Side-chain substitutions in a minibinder against a streptococcal integrative and conjugative element protein

Target sequence: MVRVYKSVRLAYEAKVWIDELIQNKERKIKELSQNNFLSTLEQTLLSNHYDELNGVSFNIVLKASIGSVIEESYRNTKDYSIDEWQKLRQEMEKDIKNVNPSLETSVTPRLYLDENVLNGLDEFRYHLMKEDGATRLPRLSYIIKLVVYSYWKTQQ

Starting binder sequence: SLEEKRKSLQITLKEEADYIDIELTLLLASASLEALSRKAEKFYDSPKGAEIVQAIMDDVKEMLKKI

The predicted pose of the binder on its target:
């Protein structure tokens, strides 16, 4: 798996949806820690790999990032139909009005993404332009916003 | 001196499963550089060592898939 850095300017509404997805994932990670998952994982690793891990200190950190949320959103929505995307785009444009405009700021994170995900997002730009009869290629940041919104809706 | 014989080696692998970022760190420590080198060569610096570290990460990924 090859990962590449990409800086993308994200609209405030996209950041809001991403932060909610991150919070959901961080809650799941916290529940794992509270349910002795990490302790069970460590015992399983020692049992399966005793000769290699005996006398070795090891540490496992689980976390969520903007990049991992974008990848999750893409991989769970990439097979949606054209009709689904057209409906989701219309719904997104309505729902943007529900995001508090007084908090409107953009961010430009440096993403570390699977190259296949980034290529898939770029290919989706052309697919969406063709299906809409649009005269301009949508920006990568718009595609990321739509993909994140679409997954975020499934998590409501 | 004997104090200079104590060394350590750190190996870090970063991967992702079920859209959770995983950072696995292994710390090998030994009373001497020679013992550390033998342990690293036997388990971690060889092609077999790379397979072992990957197998450990694969077990982490499999356990995450079950939740």
């Amino acid at each position: 798996m090859v990962r590449v850095y990409k800086s993308v300017r994200l609209a405030y509404e996209a950041k809001v949806w991403i932060d909610e997805l991150i919070q959901n994932k961080e809650r799941k990670i916290k529940e794992l820690s509270q349910n002795n998952f990490l302790s069970t994982l460590e015992q399983t690793l020692l049992s399966n790999h005793y000769d290699e891990l005996n006398g070795v200190s090891f540490n496992i950190v689980l976390k969520a990032s903007i990049g991992s949320v974008i990848e999750e959103s893409y991989r769970n929505t990439k097979d949606y139909s054209i009709d689904e995307w057209q409906k989701l785009r219309q719904e997104m444009e309505k729902d943007i009005k529900n995001v508090n405009p007084s908090l409107e700021t953009s961010v430009t994170p440096r993403l570390y993404l699977d190259e296949n995900v980034l290529n898939g997002l770029d290919e989706f730009r052309y697919h969406l332009m063709k299906e809409d009869g649009a005269t301009r290629l949508p920006r990568l940041s718009y595609i990321i916003k739509l993909v994140v919104y679409s997954y975020w809706k499934t998590q409501q | 001196s004997l104090e200079e014989k104590r060394k350590s080696l750190q190996i870090t692998l970063k991967e992702e499963a079920d859209y959770i970022d995983i950072e696995l760190t292994l710390l090998l420590a030994s009373a001497s550089l020679e013992a550390l080198s033998r342990k690293a060569e036997k388990f971690y610096d060889s092609p077999k060592g790379a397979e072992i570290v990957q197998a450990i990460m694969d077990d982490v990924k499999e356990m995450l898939k079950k939740i």

The target was an integrative and conjugative element protein from Streptococcus, or possibly one domain of it. The 67-residue binder paired its second strand with the target strand spanning Ser57 to Lys63, while its third helix lay against a largely hydrophobic target surface including Phe37, Leu41 and Leu45. All structures and binding effects here were computed, not measured in a lab. Each substitution was made on the best design so far, the incumbent.

Trial 1. The Leu24→Tyr variant was predicted to associate with the target far less readily than the incumbent. Leu24, in the binder's second strand, had only grazed target Asn59 and Ile60, and the variant had no reliable bound structure. A large ring may not have fitted beside the paired strands.

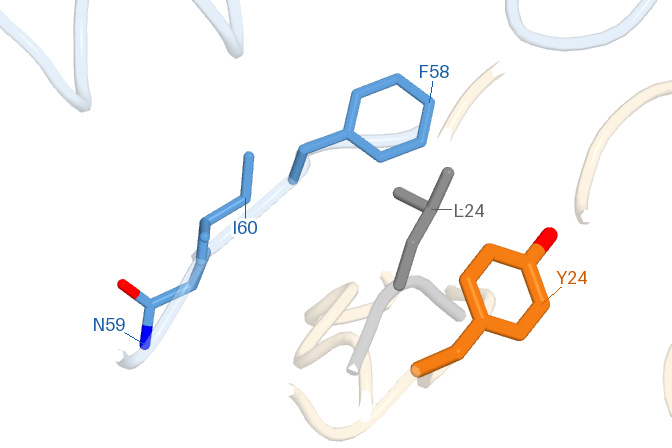
Leu24→Tyr, with the old side chain in gray, the new one in orange, and target Phe58, Asn59 and Ile60 in blue. These views use one predicted model apiece and draw its polar contacts as dashes; only those that persist from model to model count as bonds in the text.

Trial 2. With Tyr44→Asn, binding dropped, per the model. This tyrosine in the binder's second helix had no consistent target contact, and the variant could not be placed confidently. Contacts did not explain the loss, though the ring may have supported the binder's fold.

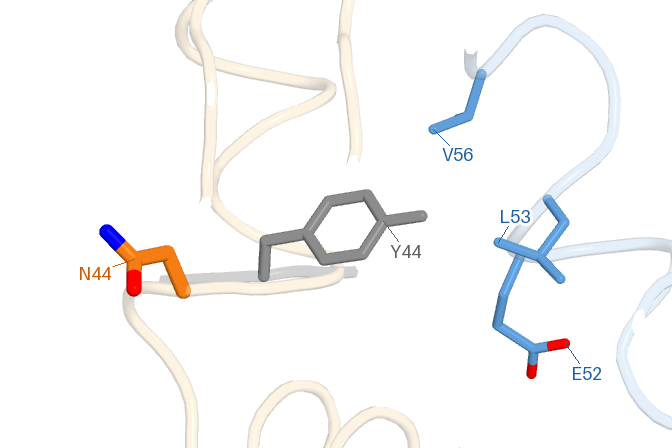
Tyr44→Asn overlaid on the earlier pose, with target Glu52, Leu53 and Val56.

Trial 3. For Lys39→Leu, the model returned severely impaired binding. From the binder's second helix, the lysine had hydrogen-bonded to the backbone of target Asn54. A leucine side chain cannot do that, but without a dependable pose it was unclear whether the missing bond or leucine's shape was responsible.

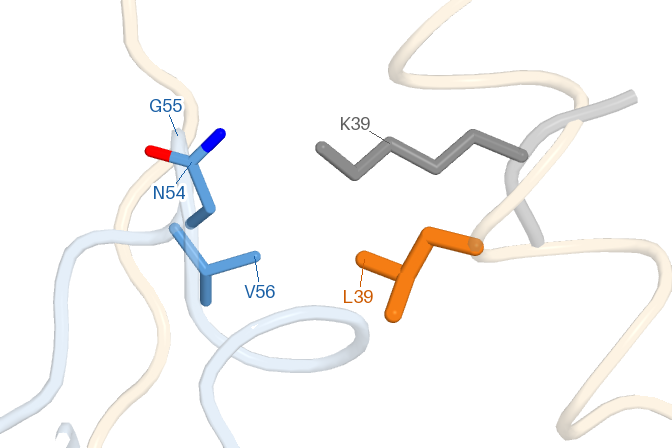
Lys39→Leu overlaid on the earlier pose, beside target Asn54, Gly55 and Val56.

Trial 4. The Leu24→Ala form was predicted to grip the target far less tightly. No trustworthy complex emerged to show what became of the light contacts with target Asn59 and Ile60. Since both a larger and a smaller residue fared badly, leucine probably filled a closely fitted space.

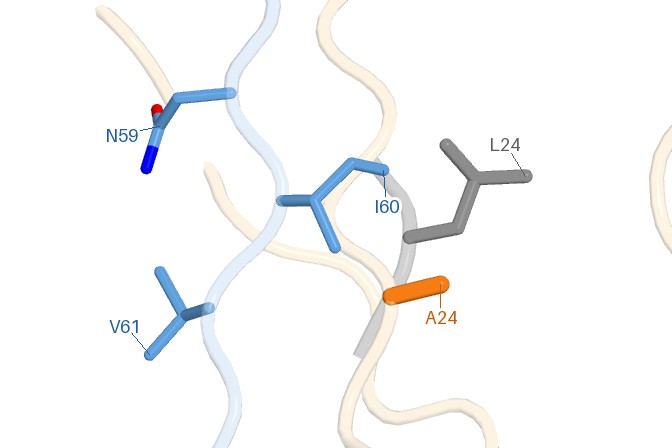
Leu24→Ala opposite target Asn59, Ile60 and Val61.

Trial 5. Between the incumbent and the Phe43→Ser variant, the better predicted binder was the incumbent, by a wide margin. The ring, on the binder's second helix, had rested against target Glu52. Small, polar serine presumably could not replace that packing, although its placement was uncertain.

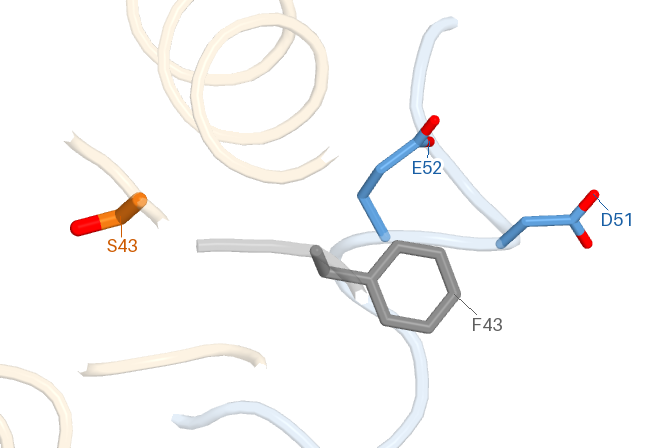
Phe43→Ser overlaid on the earlier pose, near target Asp51 and Glu52.

Trial 6. The Val60→Asn variant, set against the incumbent, was a much weaker binder in the model. Val60, on the binder's third helix, had nestled against target Leu41 and Leu45. The variant gave no convincing pose, plausibly because burying an amide among leucines leaves its hydrogen-bonding groups unsatisfied.

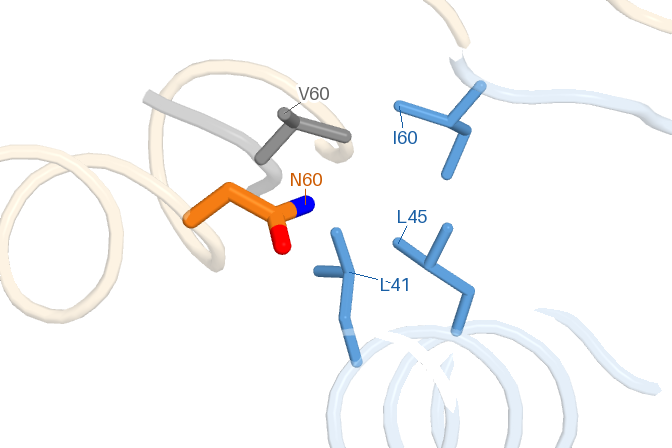
Val60→Asn overlaid on the earlier pose, with target Leu41, Leu45 and Ile60.

Trial 7. The Asp21→Leu variant was expected to associate less readily. Asp21, in the binder's second strand, had paired its backbone with target Lys63, leaned on that residue, and hydrogen-bonded to target Ser65 and Ser68. The new binding mode was unresolved, but leucine's lack of a polar group for the serines was a likely cost.

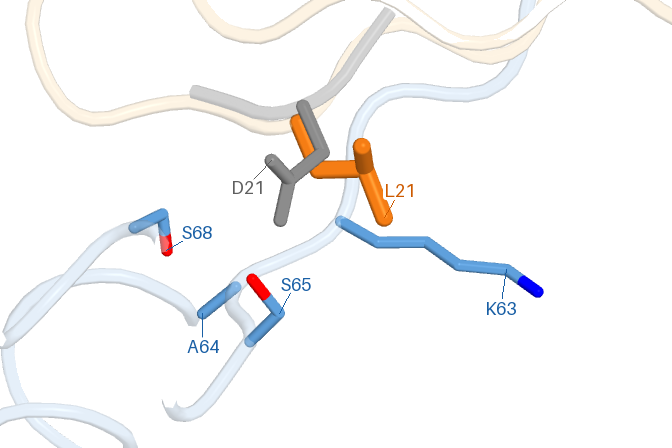
Asp21→Leu beside target Lys63, Ala64, Ser65 and Ser68.

Trial 8. With Met63→Phe, modelled binding held about steady, so methionine stayed. From the binder's third helix, both side chains touched target Phe37, Thr40 and Leu41, but only methionine reached Thr44. Binder Tyr19 also lost its backbone hydrogen bond to target Lys25, and binder Leu26 its contact with target Phe58. The patch seemed to accept either large hydrophobic residue.

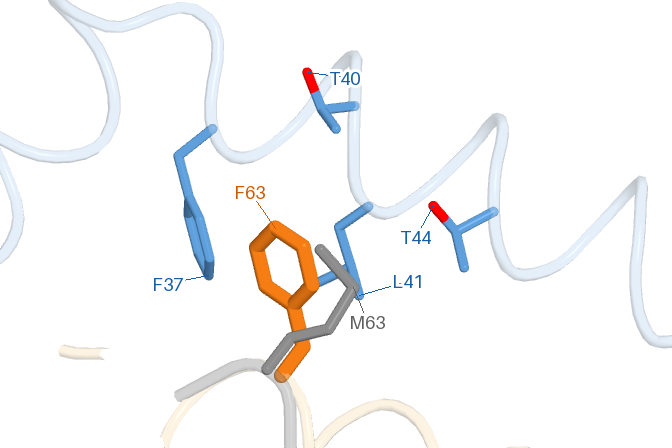
Met63→Phe against target Phe37, Thr40, Leu41 and Thr44.

Trial 9. The prediction for Ala55→Tyr was greatly impaired binding. Alanine, on the binder's third helix, had just brushed target His49. Tyrosine may have crowded that spot, though no reliable structure was obtained to confirm it.

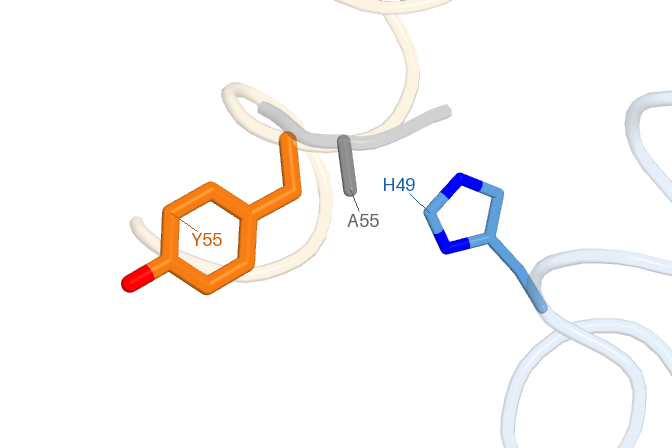
Ala55→Tyr next to target His49.

Trial 10. The Tyr19→Gly form gripped the target more tightly in the model and became the incumbent. The tyrosine, in the loop between the binder's strands, had lain against target Glu71, Glu72 and Arg75, its backbone hydrogen-bonded to target Lys25. Glycine's backbone bonded to target Ser68 instead. Binder Glu15 now met target Met1, while binder Glu16 lost its salt bridge with target Arg3 and settled against target Ser68 and Glu71. Glycine's backbone freedom may have let the turn seat better.

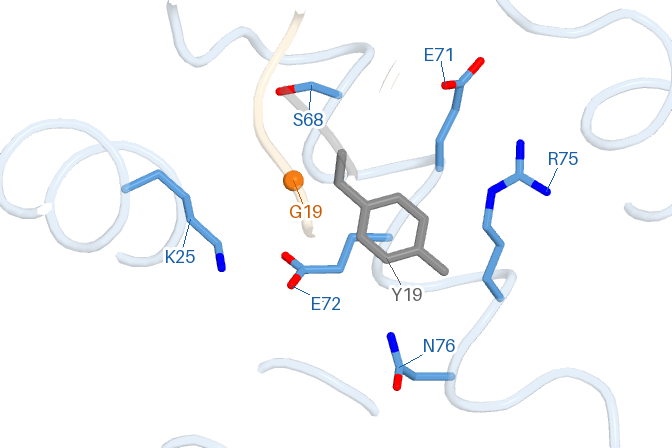
Tyr19→Gly among target Lys25, Ser68, Glu71, Glu72 and Arg75.

Trial 11. Of the new incumbent and its Leu26→Tyr variant, the incumbent was the better predicted binder. Both side chains, on the binder's second strand, contacted target Val56 and Phe58. The variant even gained a backbone hydrogen bond from binder Lys14 to target Arg3 and a salt bridge from binder Glu23 to target Lys63. The contacts thus left the decline unexplained; burying a hydroxyl was one possible cost.

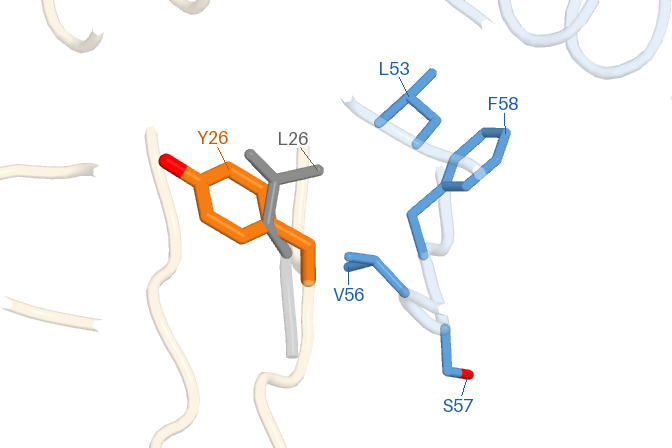
Leu26→Tyr near target Leu53, Val56, Ser57 and Phe58.

Trial 12. The Asp18→Asn variant was computed to be roughly equivalent to the incumbent and was not kept. Either residue in this binder loop hydrogen-bonded to target Lys25 through its backbone, which may be why the charge mattered little. Binder Ile20 gained contact with that lysine, while binder Ile67 lost contact with target Phe37.

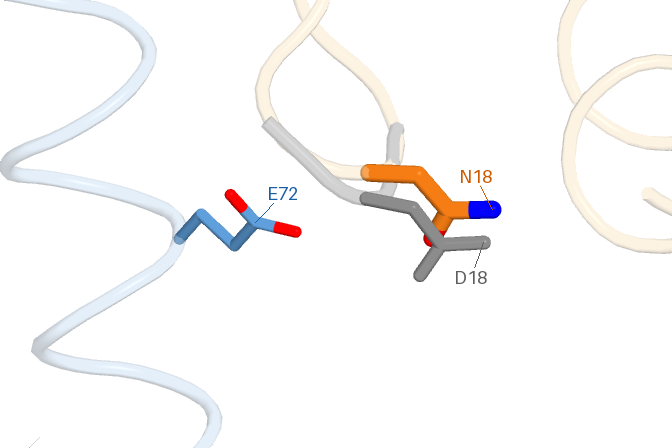
Asp18→Asn with target Glu72.

Trial 13. The Leu27→Arg variant was predicted to associate about as readily as the incumbent, so leucine remained. This position in the binder's second strand kept its backbone pairing with target Ser57. Arginine added some packing on that serine, to no evident benefit.

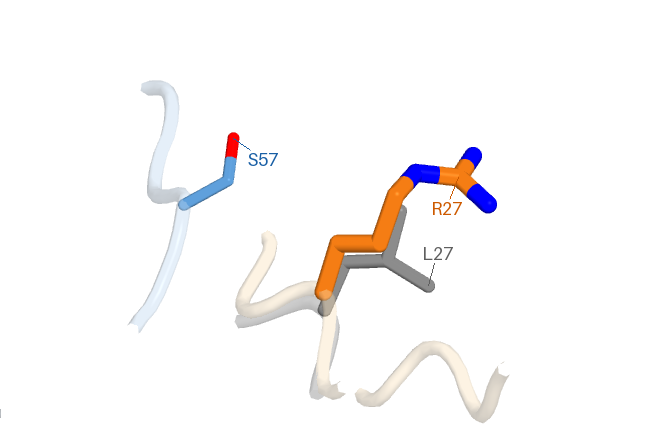
Leu27→Arg across from target Ser57.

Trial 14. With Leu28→Pro, binding rose, per the model, and proline was carried forward alongside Gly19. At the end of the binder's second strand, leucine had pressed on target Val56, whereas proline only skimmed Gly55 and Val56. However, binder Ala29 now reached target Gly55, and binder Lys39 gained a hydrogen bond to the backbone of target Glu52. Proline's restricted backbone may have steered the following loop toward the target.

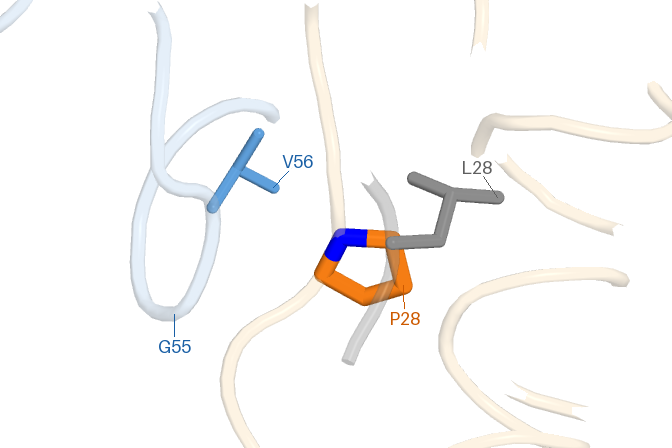
Leu28→Pro beside target Gly55 and Val56.

Trial 15. For Lys39→Phe, the model gave greatly improved binding, making this variant the incumbent. Lysine had been hydrogen-bonding to the backbones of target Asp51, Glu52 and Asn54; phenylalanine instead sat against target Val56. Binder Lys42 took over bonds to target Asp51 and Glu52, binder Ala29 gained contact with target Val56, and binder Phe43 left target Glu52. The ring plausibly covered a hydrophobic spot while the nearby lysine served the backbone. Hydrophobicity alone seemed insufficient given leucine's poor result here, although that trial preceded the glycine and proline substitutions.

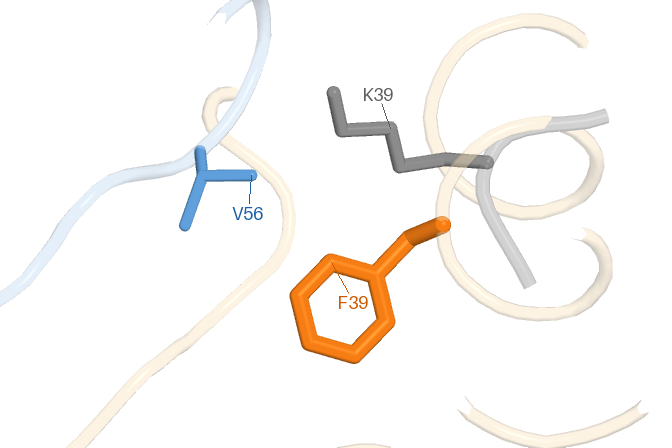
Lys39→Phe at target Val56, with the old binder overlaid on the new pose.

Trial 16. The Ala50→Gly form was predicted to grip about as tightly as the incumbent and was not adopted. Neither residue, in the binder's third helix, made lasting contact with the target, consistent with the lack of effect.

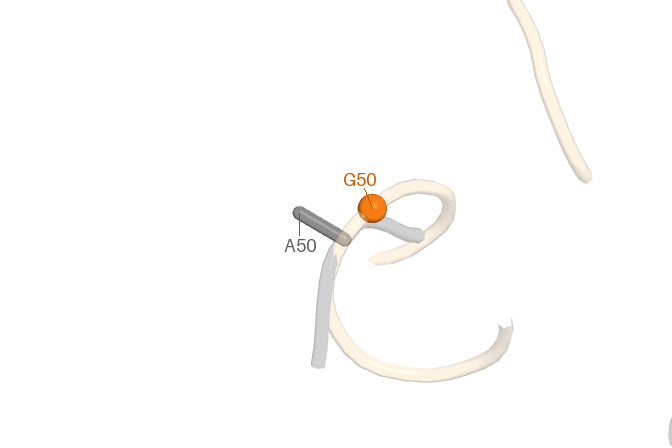
Ala50→Gly, with no target residue close enough to draw.

The best design overall combined Tyr19→Gly, Leu28→Pro and Lys39→Phe. It was predicted to bind far better than the start, with a confidently modelled interface.

Final binder sequence: SLEEKRKSLQITLKEEADGIDIELTLLPASASLEALSRFAEKFYDSPKGAEIVQAIMDDVKEMLKKI

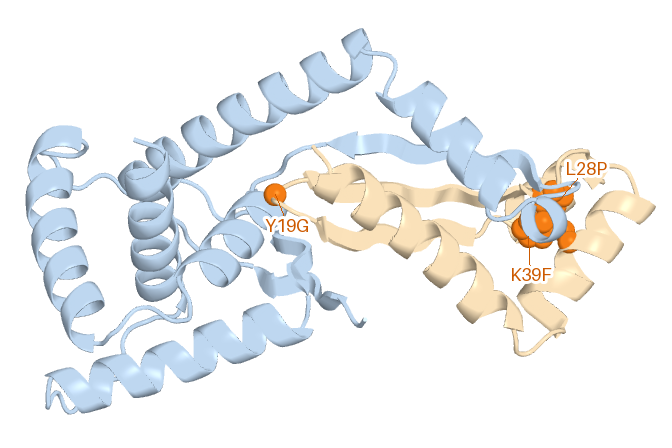
The final complex, with the target in pale blue, the binder in pale orange and the substituted side chains as orange spheres.

Against this target, the predictions favored backbone pairing from binder positions 21, 23, 25, 27 and 29 to target Lys63, Val61, Asn59, Ser57 and Gly55. Along that binder strand they preferred aspartate at 21, near the target's serines, and leucine at 24 and 26, with glycine at 19 and proline at 28 shaping the ends. Phenylalanines at binder 39 and 43 covered target Val56, with binder Lys42 bonding to the nearby backbone. Hydrophobic binder residues at 56, 60, 63, 64 and 67 matched the target's helical surface.

The predictions argued against tyrosine at binder 24, 26 or 55, alanine at 24, small polar residues at 43, 44 or 60, and leucine at 21 or 39, at least in the backgrounds tested. They were indifferent to the substitutions tried at 18, 27, 50 and 63.